A minibinder for an Actinomycetes SMP-30/gluconolactonase/LRE family protein

Target sequence: MWFTDPTYGLFQPGEGHPGEREYGGCHVFRLDPDGVLEAVATDLEQPNGLALSPDGAVLYVSDTSVISDRAGDGNHHVRRFAVVTGDDGRRRLTGGEVLHVCERGVVDGFRVDDAGRLWCSSEDAVLVLSPEGELLGRVPVPEVVANVCFGPDNAHGGQDLYVAASTSLYRIATRVRGAEPR

Starting binder, 67 residues: MKKFKFENDDEGYYNFYFDEDGNLIKFKVDPDGDYILYIKSPLTDEILDFMAEASKKGKIVTIKFED

Here is the predicted structure of the unmutated complex.
Amino acid sequence: MWFTDPTYGLFQPGEGHPGEREYGGCHVFRLDPDGVLEAVATDLEQPNGLALSPDGAVLYVSDTSVISDRAGDGNHHVRRFAVVTGDDGRRRLTGGEVLHVCERGVVDGFRVDDAGRLWCSSEDAVLVLSPEGELLGRVPVPEVVANVCFGPDNAHGGQDLYVAASTSLYRIATRVRGAEPR
Amino acid sequence: MKKFKFENDDEGYYNFYFDEDGNLIKFKVDPDGDYILYIKSPLTDEILDFMAEASKKGKIVTIKFED
Repeated sequence: MWFTDPTYGLFQPGEGHPGEREYGGCHVFRLDPDGVLEAVATDLEQPNGLALSPDGAVLYVSDTSVISDRAGDGNHHVRRFAVVTGDDGRRRLTGGEVLHVCERGVVDGFRVDDAGRLWCSSEDAVLVLSPEGELLGRVPVPEVVANVCFGPDNAHGGQDLYVAASTSLYRIATRVRGAEPR
Repeated sequence: MKKFKFENDDEGYYNFYFDEDGNLIKFKVDPDGDYILYIKSPLTDEILDFMAEASKKGKIVTIKFED
């Protein structure tokens, strides 16, 4: 199971000091069925949403630290990590390249569809990104979008996208299905 | 999957494409040079493929529902 800790660590006294890095920062974590917990990405400032590609080979993670930065210098991008299996059989992340930089605001919550497209929150729309991070288009929403999710099968042969915005829940009828790898 | 046609027309007129069901859909070029696509629900893979083709030309598509 993959998850992010959006709470800042209690202390980040010195980068490069042994042991101190493990108390600080917001990370992507993996929790195994046997209870082993590991930080698998530690080069993020404020990780937020995450989703796997349809085949589970890629983990996307949004970084939203610009929201908390008084100078406006924080991150406002989506990262792309390759999922690899270590020698101990545990899954880890490599890469972590910047996939997409937001021109306005941040990507908060997002989901991946079965064709690998990212359906992203934004300040005034749902954004659709290609698997390579290109902005394909937008569906306007009249308020800030916090998250999205694909609903149950609909009558059109796909799933509606539910859009959680500041005051309202919106619904976009689609013939697309979310990628919910198991 | 049907191939979308882009008309490289300086006049800013509507261009044409066909959805999965064969319906003719029109779109408009906005003042910034991006595309506005007026559709009836639902949003389909063919429309998303149109958006991907437009992106290759540096165009961002805004979807507006007419139903």

The site is a patch of strands and loops toward the target's C-terminus. The binder's fifth strand, from Ile60 to Phe65, runs along target residues Leu135 to Pro140 and reaches Ile172. Its Pro42–Thr44 loop lies against target His156 and Ala173 to Arg175, while its helix covers target Arg117, Trp119, Val128 and Leu136. All structures and outcomes here are computed, with nothing measured. Each design is built on and compared with the best so far, called the reference.

1. The first design, p.Val61Thr, ranks far lower than the starting binder. Val61, in the binder's fifth strand, makes backbone hydrogen bonds with target Leu136 and Arg138, but the variant cannot be placed on the target with confidence. Threonine keeps valine's shape while trading a methyl for a hydroxyl, which suggests that the strand needs a nonpolar side chain here.

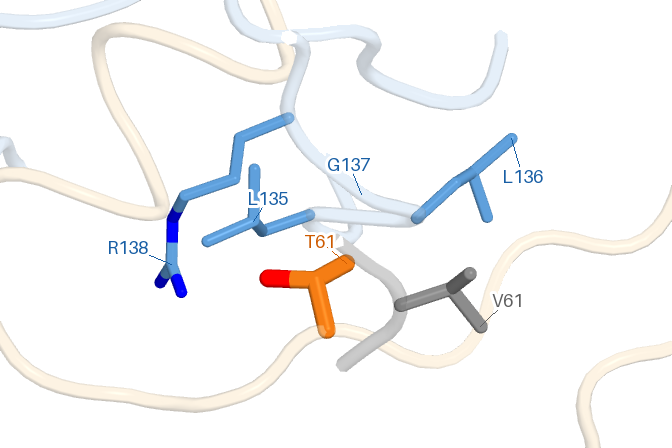
p.Val61Thr laid onto the reference pose, with the old side chain gray, the new one orange and target Leu135 to Arg138 blue. Each close-up shows one of several predicted models, with close polar atoms joined by dashes; the discussion ignores those that don't recur across predictions.

2. With p.Asp21Glu + p.Ser41His, the predicted effect is negative. Both are binder loop positions at the rim of the site. Asp21 grazes target Arg175, whereas Glu21 finds no lasting partner, and position 41 exchanges a faint touch on target Ala173 for one on His156. Such marginal contacts explain little, and either mutation could be responsible.

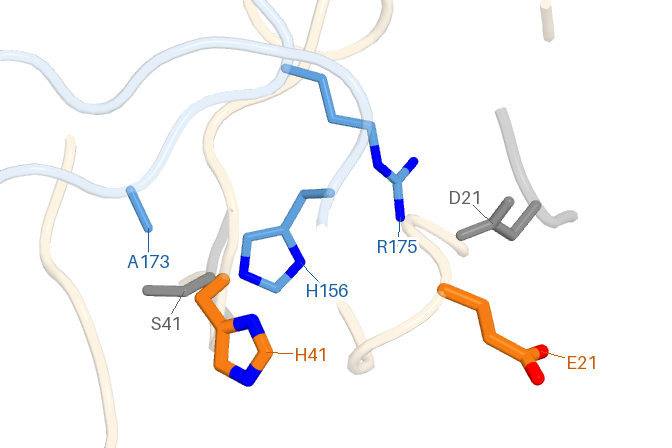
p.Asp21Glu + p.Ser41His with target His156, Ala173 and Arg175.

3. Combining p.Pro42Ala + p.Ile60Met gives a large predicted loss. In the binder's loop, Ala42 keeps proline's contacts with target Ala173 and Thr174 but gives up His156. In the strand, Met60 reaches beyond target Leu135 to Gly137 and Arg138, and the whole binder shifts. A looser loop or a longer, more flexible strand residue might each disturb the fit.

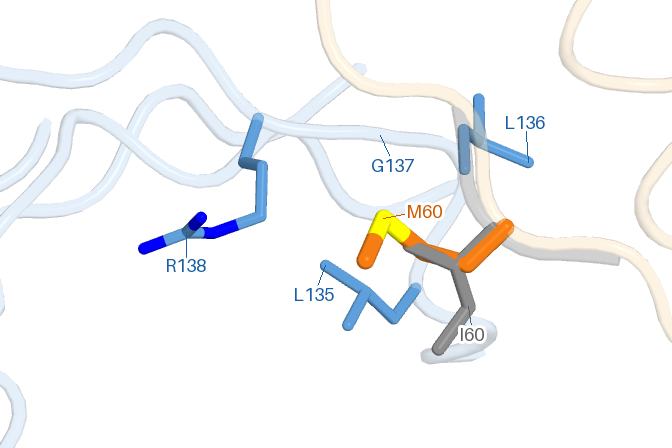
p.Ile60Met with target Leu135, Leu136, Gly137 and Arg138.

4. The p.Ile63Gln design is a much poorer predicted binder. Ile63 continues the strand pairing through a backbone hydrogen bond to target Arg138 and rests its side chain on Val139. With glutamine, no reliable binding mode emerges. A polar amide is probably a poor partner for that valine, and it is also less inclined than isoleucine to form a strand.

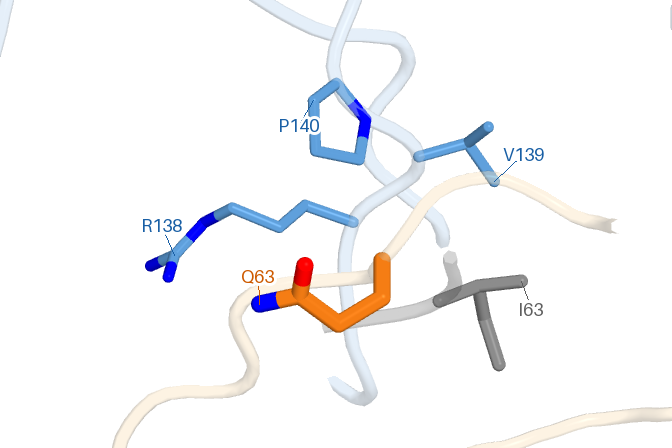
p.Ile63Gln laid onto the reference pose, with target Arg138, Val139 and Pro140.

5. Introducing p.Leu43Lys is predicted to diminish binding sharply. The binder's Leu43 sits against target Trp119 and Thr174 while its backbone hydrogen-bonds to Ala173 and Arg175. The lysine variant has no dependable placement. I infer that a charged amine is costly in this sheltered spot, where leucine offers the tryptophan a hydrocarbon surface.

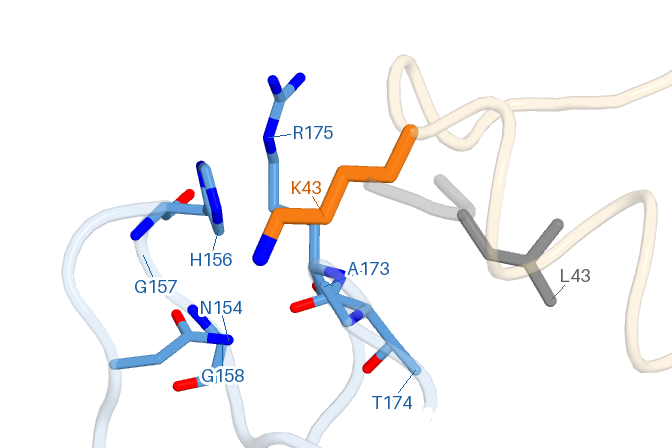
p.Leu43Lys laid onto the reference pose, with target residues including His156, Ala173, Thr174 and Arg175.

6. For p.Phe65Leu, the predicted effect is strongly negative. Leu65, at the end of the binder's fifth strand, still touches target Ile172 as phenylalanine did, and binder Leu43 now reaches Ile172 too. The contacts therefore do not account for the drop. The larger aromatic ring may fill this corner better or support the binder's own fold.

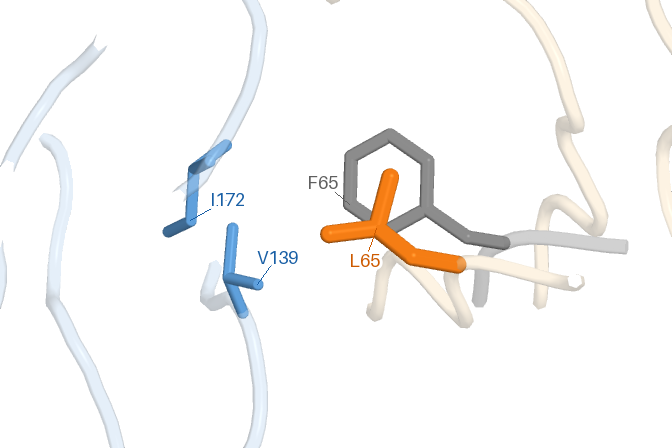
p.Phe65Leu with target Val139 and Ile172.

7. The pair p.Leu43Pro + p.Ile60Met ranks far below the reference. The prediction no longer settles on a complex, leaving no clear counterpart to the contacts of Leu43 with target Trp119 or of Ile60 with target Leu135. Proline lacks an amide hydrogen and restricts the backbone, so it could upset the loop's bonding to target Ala173 and Arg175. However, Met60 was also in design 3, and neither mutation is isolated.

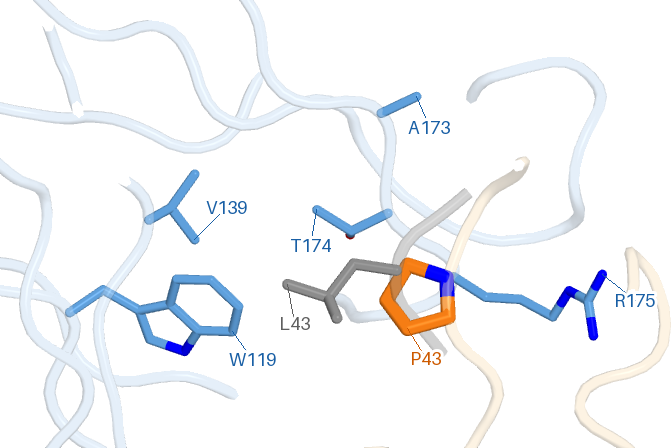
p.Leu43Pro laid onto the reference pose, with target Trp119, Val139 and Ala173 to Arg175.

8. The mutation p.Ser55Lys brings a predicted gain and is carried forward in a new reference. Ser55, on the binder's helix, touches only target Leu136; lysine keeps that contact and extends to Glu134, although binder Met51 loses target Val128. Lysine plausibly suits this edge because its long aliphatic stem can lie on the leucine while its positive tip approaches an acidic residue.

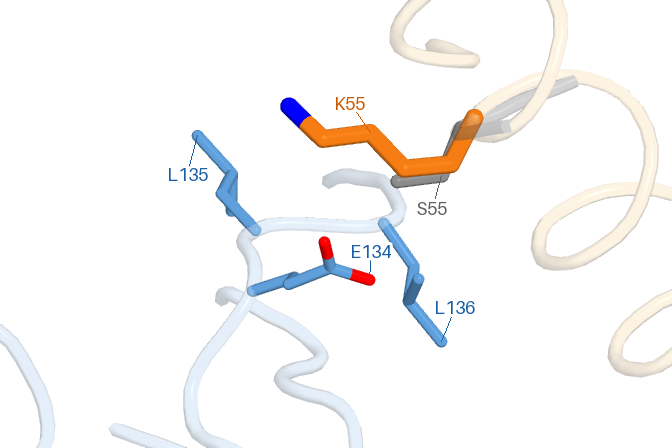
p.Ser55Lys with target Glu134, Leu135 and Leu136.

9. With p.Leu43Ile, the ranking is essentially unchanged, and the reference stays. Isoleucine preserves the loop's backbone bonds to target Ala173 and Arg175 and its packing against Trp119 and Thr174. It also reaches target Ile172, which binder Phe65 ceases to touch. The position seems to accept either aliphatic shape.

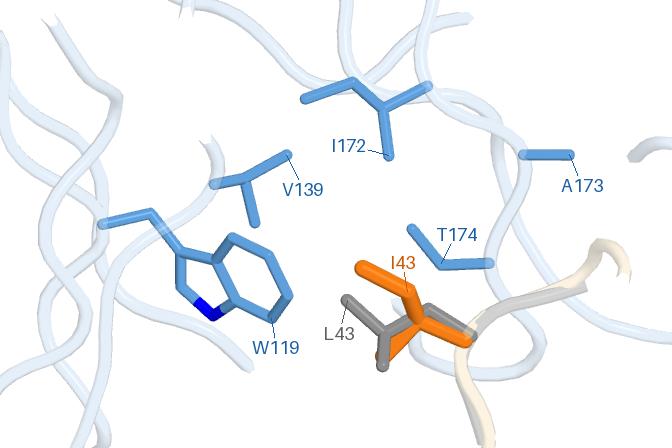
p.Leu43Ile with target Trp119, Val139, Ile172, Ala173 and Thr174.

10. The p.Val61Leu design is a poorer predicted binder. The backbone bonds to target Leu136 and Arg138 survive, and the binder's helix even adds contacts, Met51 with target Val128 and Ala52 with target Leu136. These do not explain a loss. Leucine is nonpolar but lacks valine's branch at the beta carbon, which favors strands; together with design 1, this suggests that both properties matter.

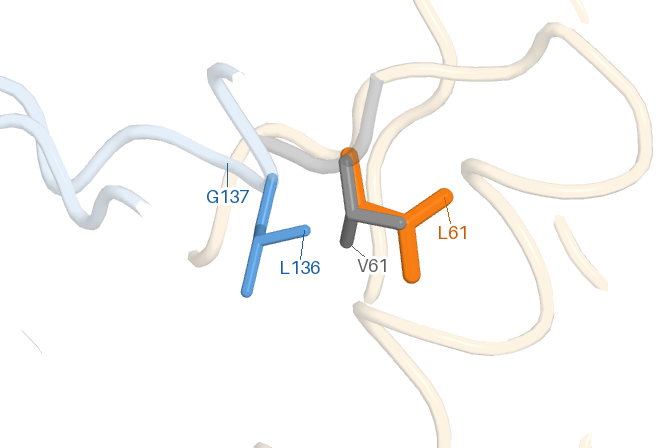
p.Val61Leu with target Leu136 and Gly137.

11. A large predicted loss follows from p.Ser41Asp + p.Leu48Phe. In the reference, the loop residue Ser41 only brushes target Ala173, while Leu48 on the helix nestles against target Arg117, Trp119 and Val128. The variant's position on the target is uncertain. Phenylalanine may overfill the space, or aspartate may perturb the loop, and the pair does not tell us which.

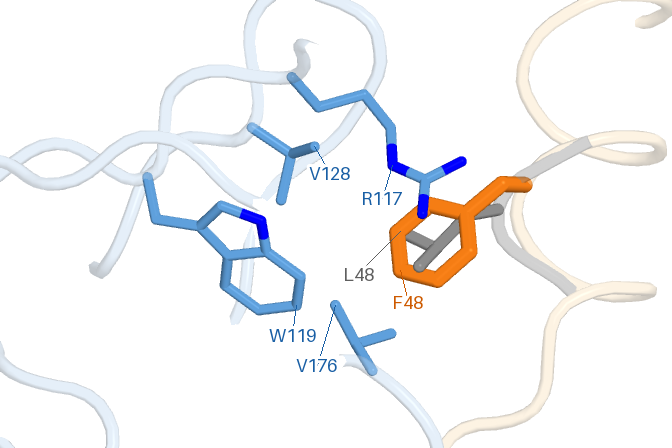
p.Leu48Phe with target Arg117, Trp119, Val128 and Val176.

12. Together, p.Phe27Leu + p.Leu43Ile are predicted to boost binding, and both join Lys55 in the reference. Position 27, in the binder's third strand, has no persistent target contact before or after. Ile43 keeps the backbone bonds and Trp119, trading target Thr174 for Ile172, and binder Asp34 gains a salt bridge to target Arg138. Because Ile43 alone was neutral in design 9, the gain likely requires Leu27, by itself or with Ile43, perhaps through repacking within the binder.

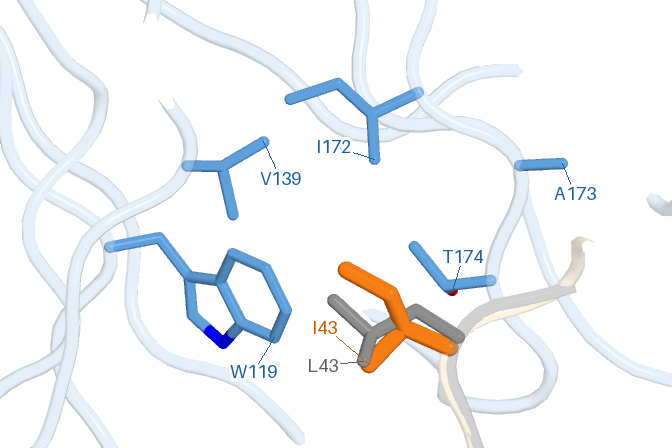
p.Leu43Ile with target Trp119, Val139, Ile172, Ala173 and Thr174.

13. With p.Pro42Lys, the design ranks much lower. Lysine meets the same target residues as proline, His156 and Ala173 to Arg175, and binder Met51 regains target Val128, but the new positive charge sits close to Arg175. Repulsion is a likely contributor. So is the loss of proline's rigidity, which this design shares with design 3.

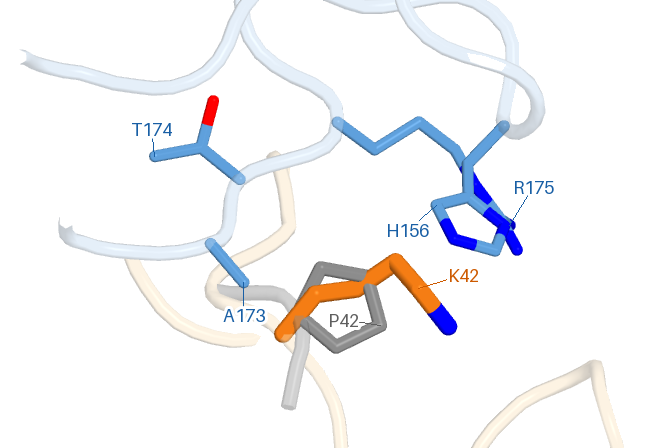
p.Pro42Lys with target His156, Ala173, Thr174 and Arg175.

14. The predicted effect of p.Lys3Leu is negligible, and it is not retained. This loop position near the binder's N-terminus makes no sustained contact with the target as either residue, consistent with its charge mattering little to the interface.

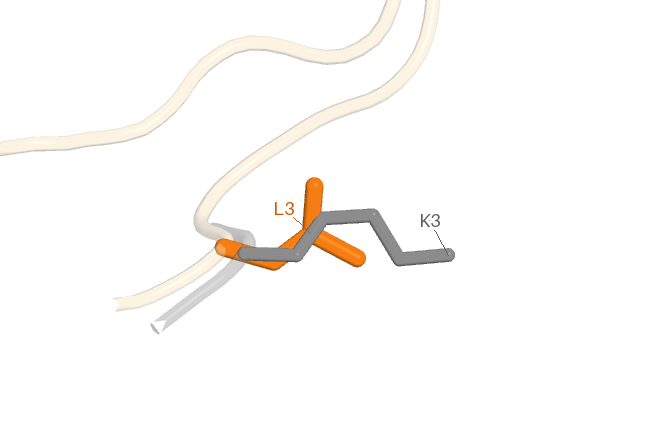
p.Lys3Leu, with no target residue near enough to be drawn.

15. The charge reversal p.Glu20Lys is predicted to diminish binding. Neither side chain in this binder loop engages the target steadily, yet the salt bridge from binder Asp34 to target Arg138 disappears. The effect appears indirect. One possibility is that a site bearing Arg117, Arg138 and Arg175 prefers a more acidic partner.

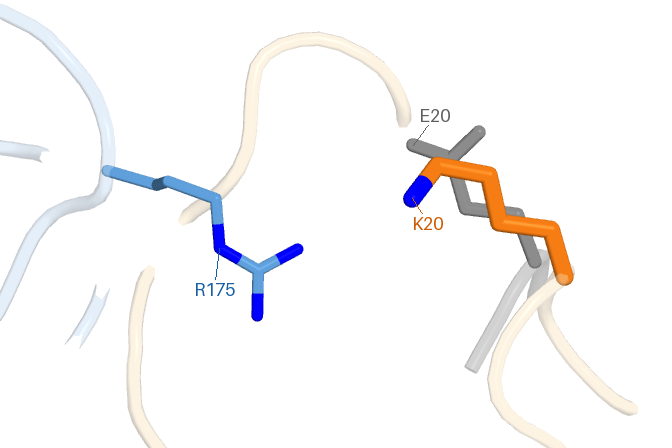
p.Glu20Lys with target Arg175.

16. The p.Val61Ile design ranks about level with the reference, so valine stays. The strand's backbone bonds to target Leu136 and Arg138 are unchanged. Isoleucine is both nonpolar and beta-branched, whereas threonine and leucine each offer only one of those properties, which supports the inference that the position needs both.

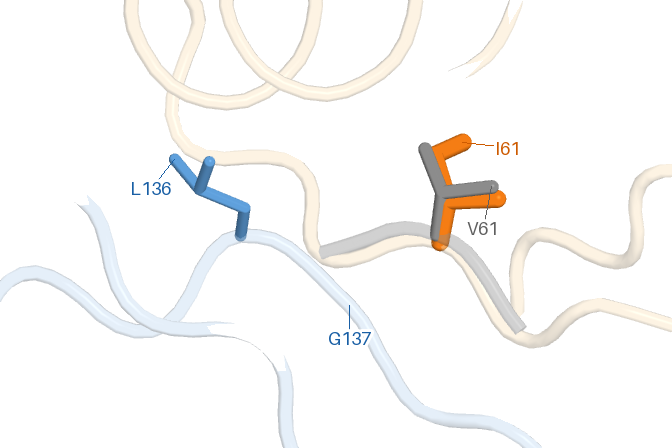
p.Val61Ile with target Leu136 and Gly137.

17. For p.Ser41Ile, there is a large predicted loss. Serine hardly touches target Ala173, yet the isoleucine variant yields no trustworthy complex. So slight a contact cannot explain this. A small residue may be needed to shape the binder loop leading into Pro42 and Ile43, which would also fit designs 2 and 11, although both carried another mutation.

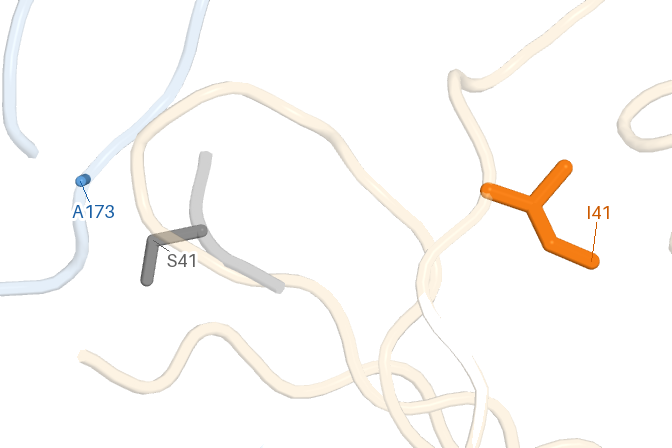
p.Ser41Ile laid onto the reference pose, with target Ala173.

18. The combination p.Asn8Ile + p.Asp45Glu ranks lower. Position 8, in the binder's first strand, forms no stable target contact in either form. On the helix, Glu45 keeps aspartate's salt bridge to target Arg117 and adds a contact with Val176, but binder Leu48 loses target Val128. The longer acid may nudge the helix, though an effect of Ile8 on the fold is also possible.

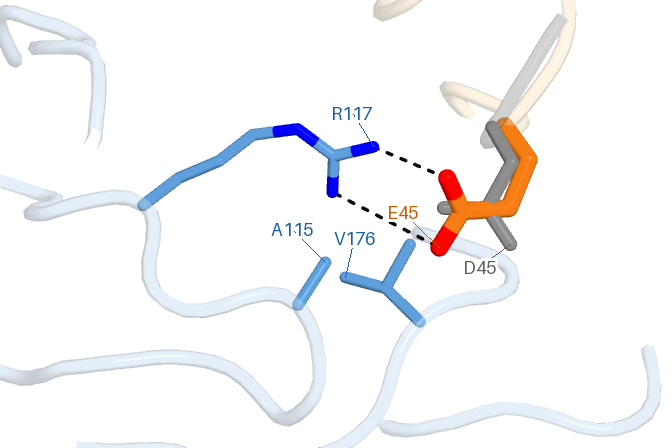
p.Asp45Glu with target Ala115, Arg117 and Val176.

The best design overall is design 12, carrying p.Phe27Leu + p.Leu43Ile + p.Ser55Lys. It ranks far higher than the starting binder, and its interface is predicted with confidence.

Final sequence: MKKFKFENDDEGYYNFYFDEDGNLIKLKVDPDGDYILYIKSPITDEILDFMAEAKKKGKIVTIKFED

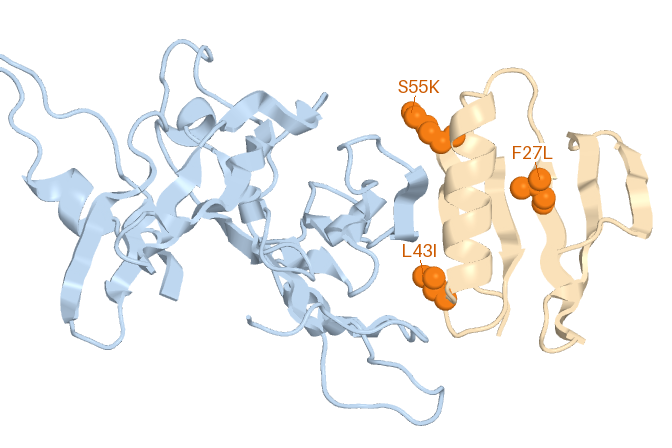
The final complex, with the target pale blue, the binder pale orange and the side chains that differ from the start as orange spheres.

Against this target, the predictions favor a binder strand paired with target Leu136 and Arg138, with nonpolar side chains along it: valine or isoleucine at 61, isoleucine at 63 against target Val139, and phenylalanine rather than leucine at 65 by target Ile172. In the loop, they favor a small serine at 41, proline at 42, and leucine or isoleucine at 43 against target Trp119, with the backbone free to bond to Ala173 and Arg175. Leu48 and Ile60 also pack at the interface, but were changed only alongside other positions. Away from the target, Leu27 is favored in company with Ile43.

Around this nonpolar center, the predictions favor complementary charge. In the final model, binder Asp45 and Asp49 pair with target Arg117, Asp34 with Arg138, and Asp21 with Arg175. Binder Lys55 lies against target Glu134 and Leu136 and hydrogen-bonds to the backbone of Leu135. The changes to avoid, on these predictions, are polar or charged side chains at binder positions 43, 61 and 63, leucine at 61, bulk at 41, and lysine at 20 or 42.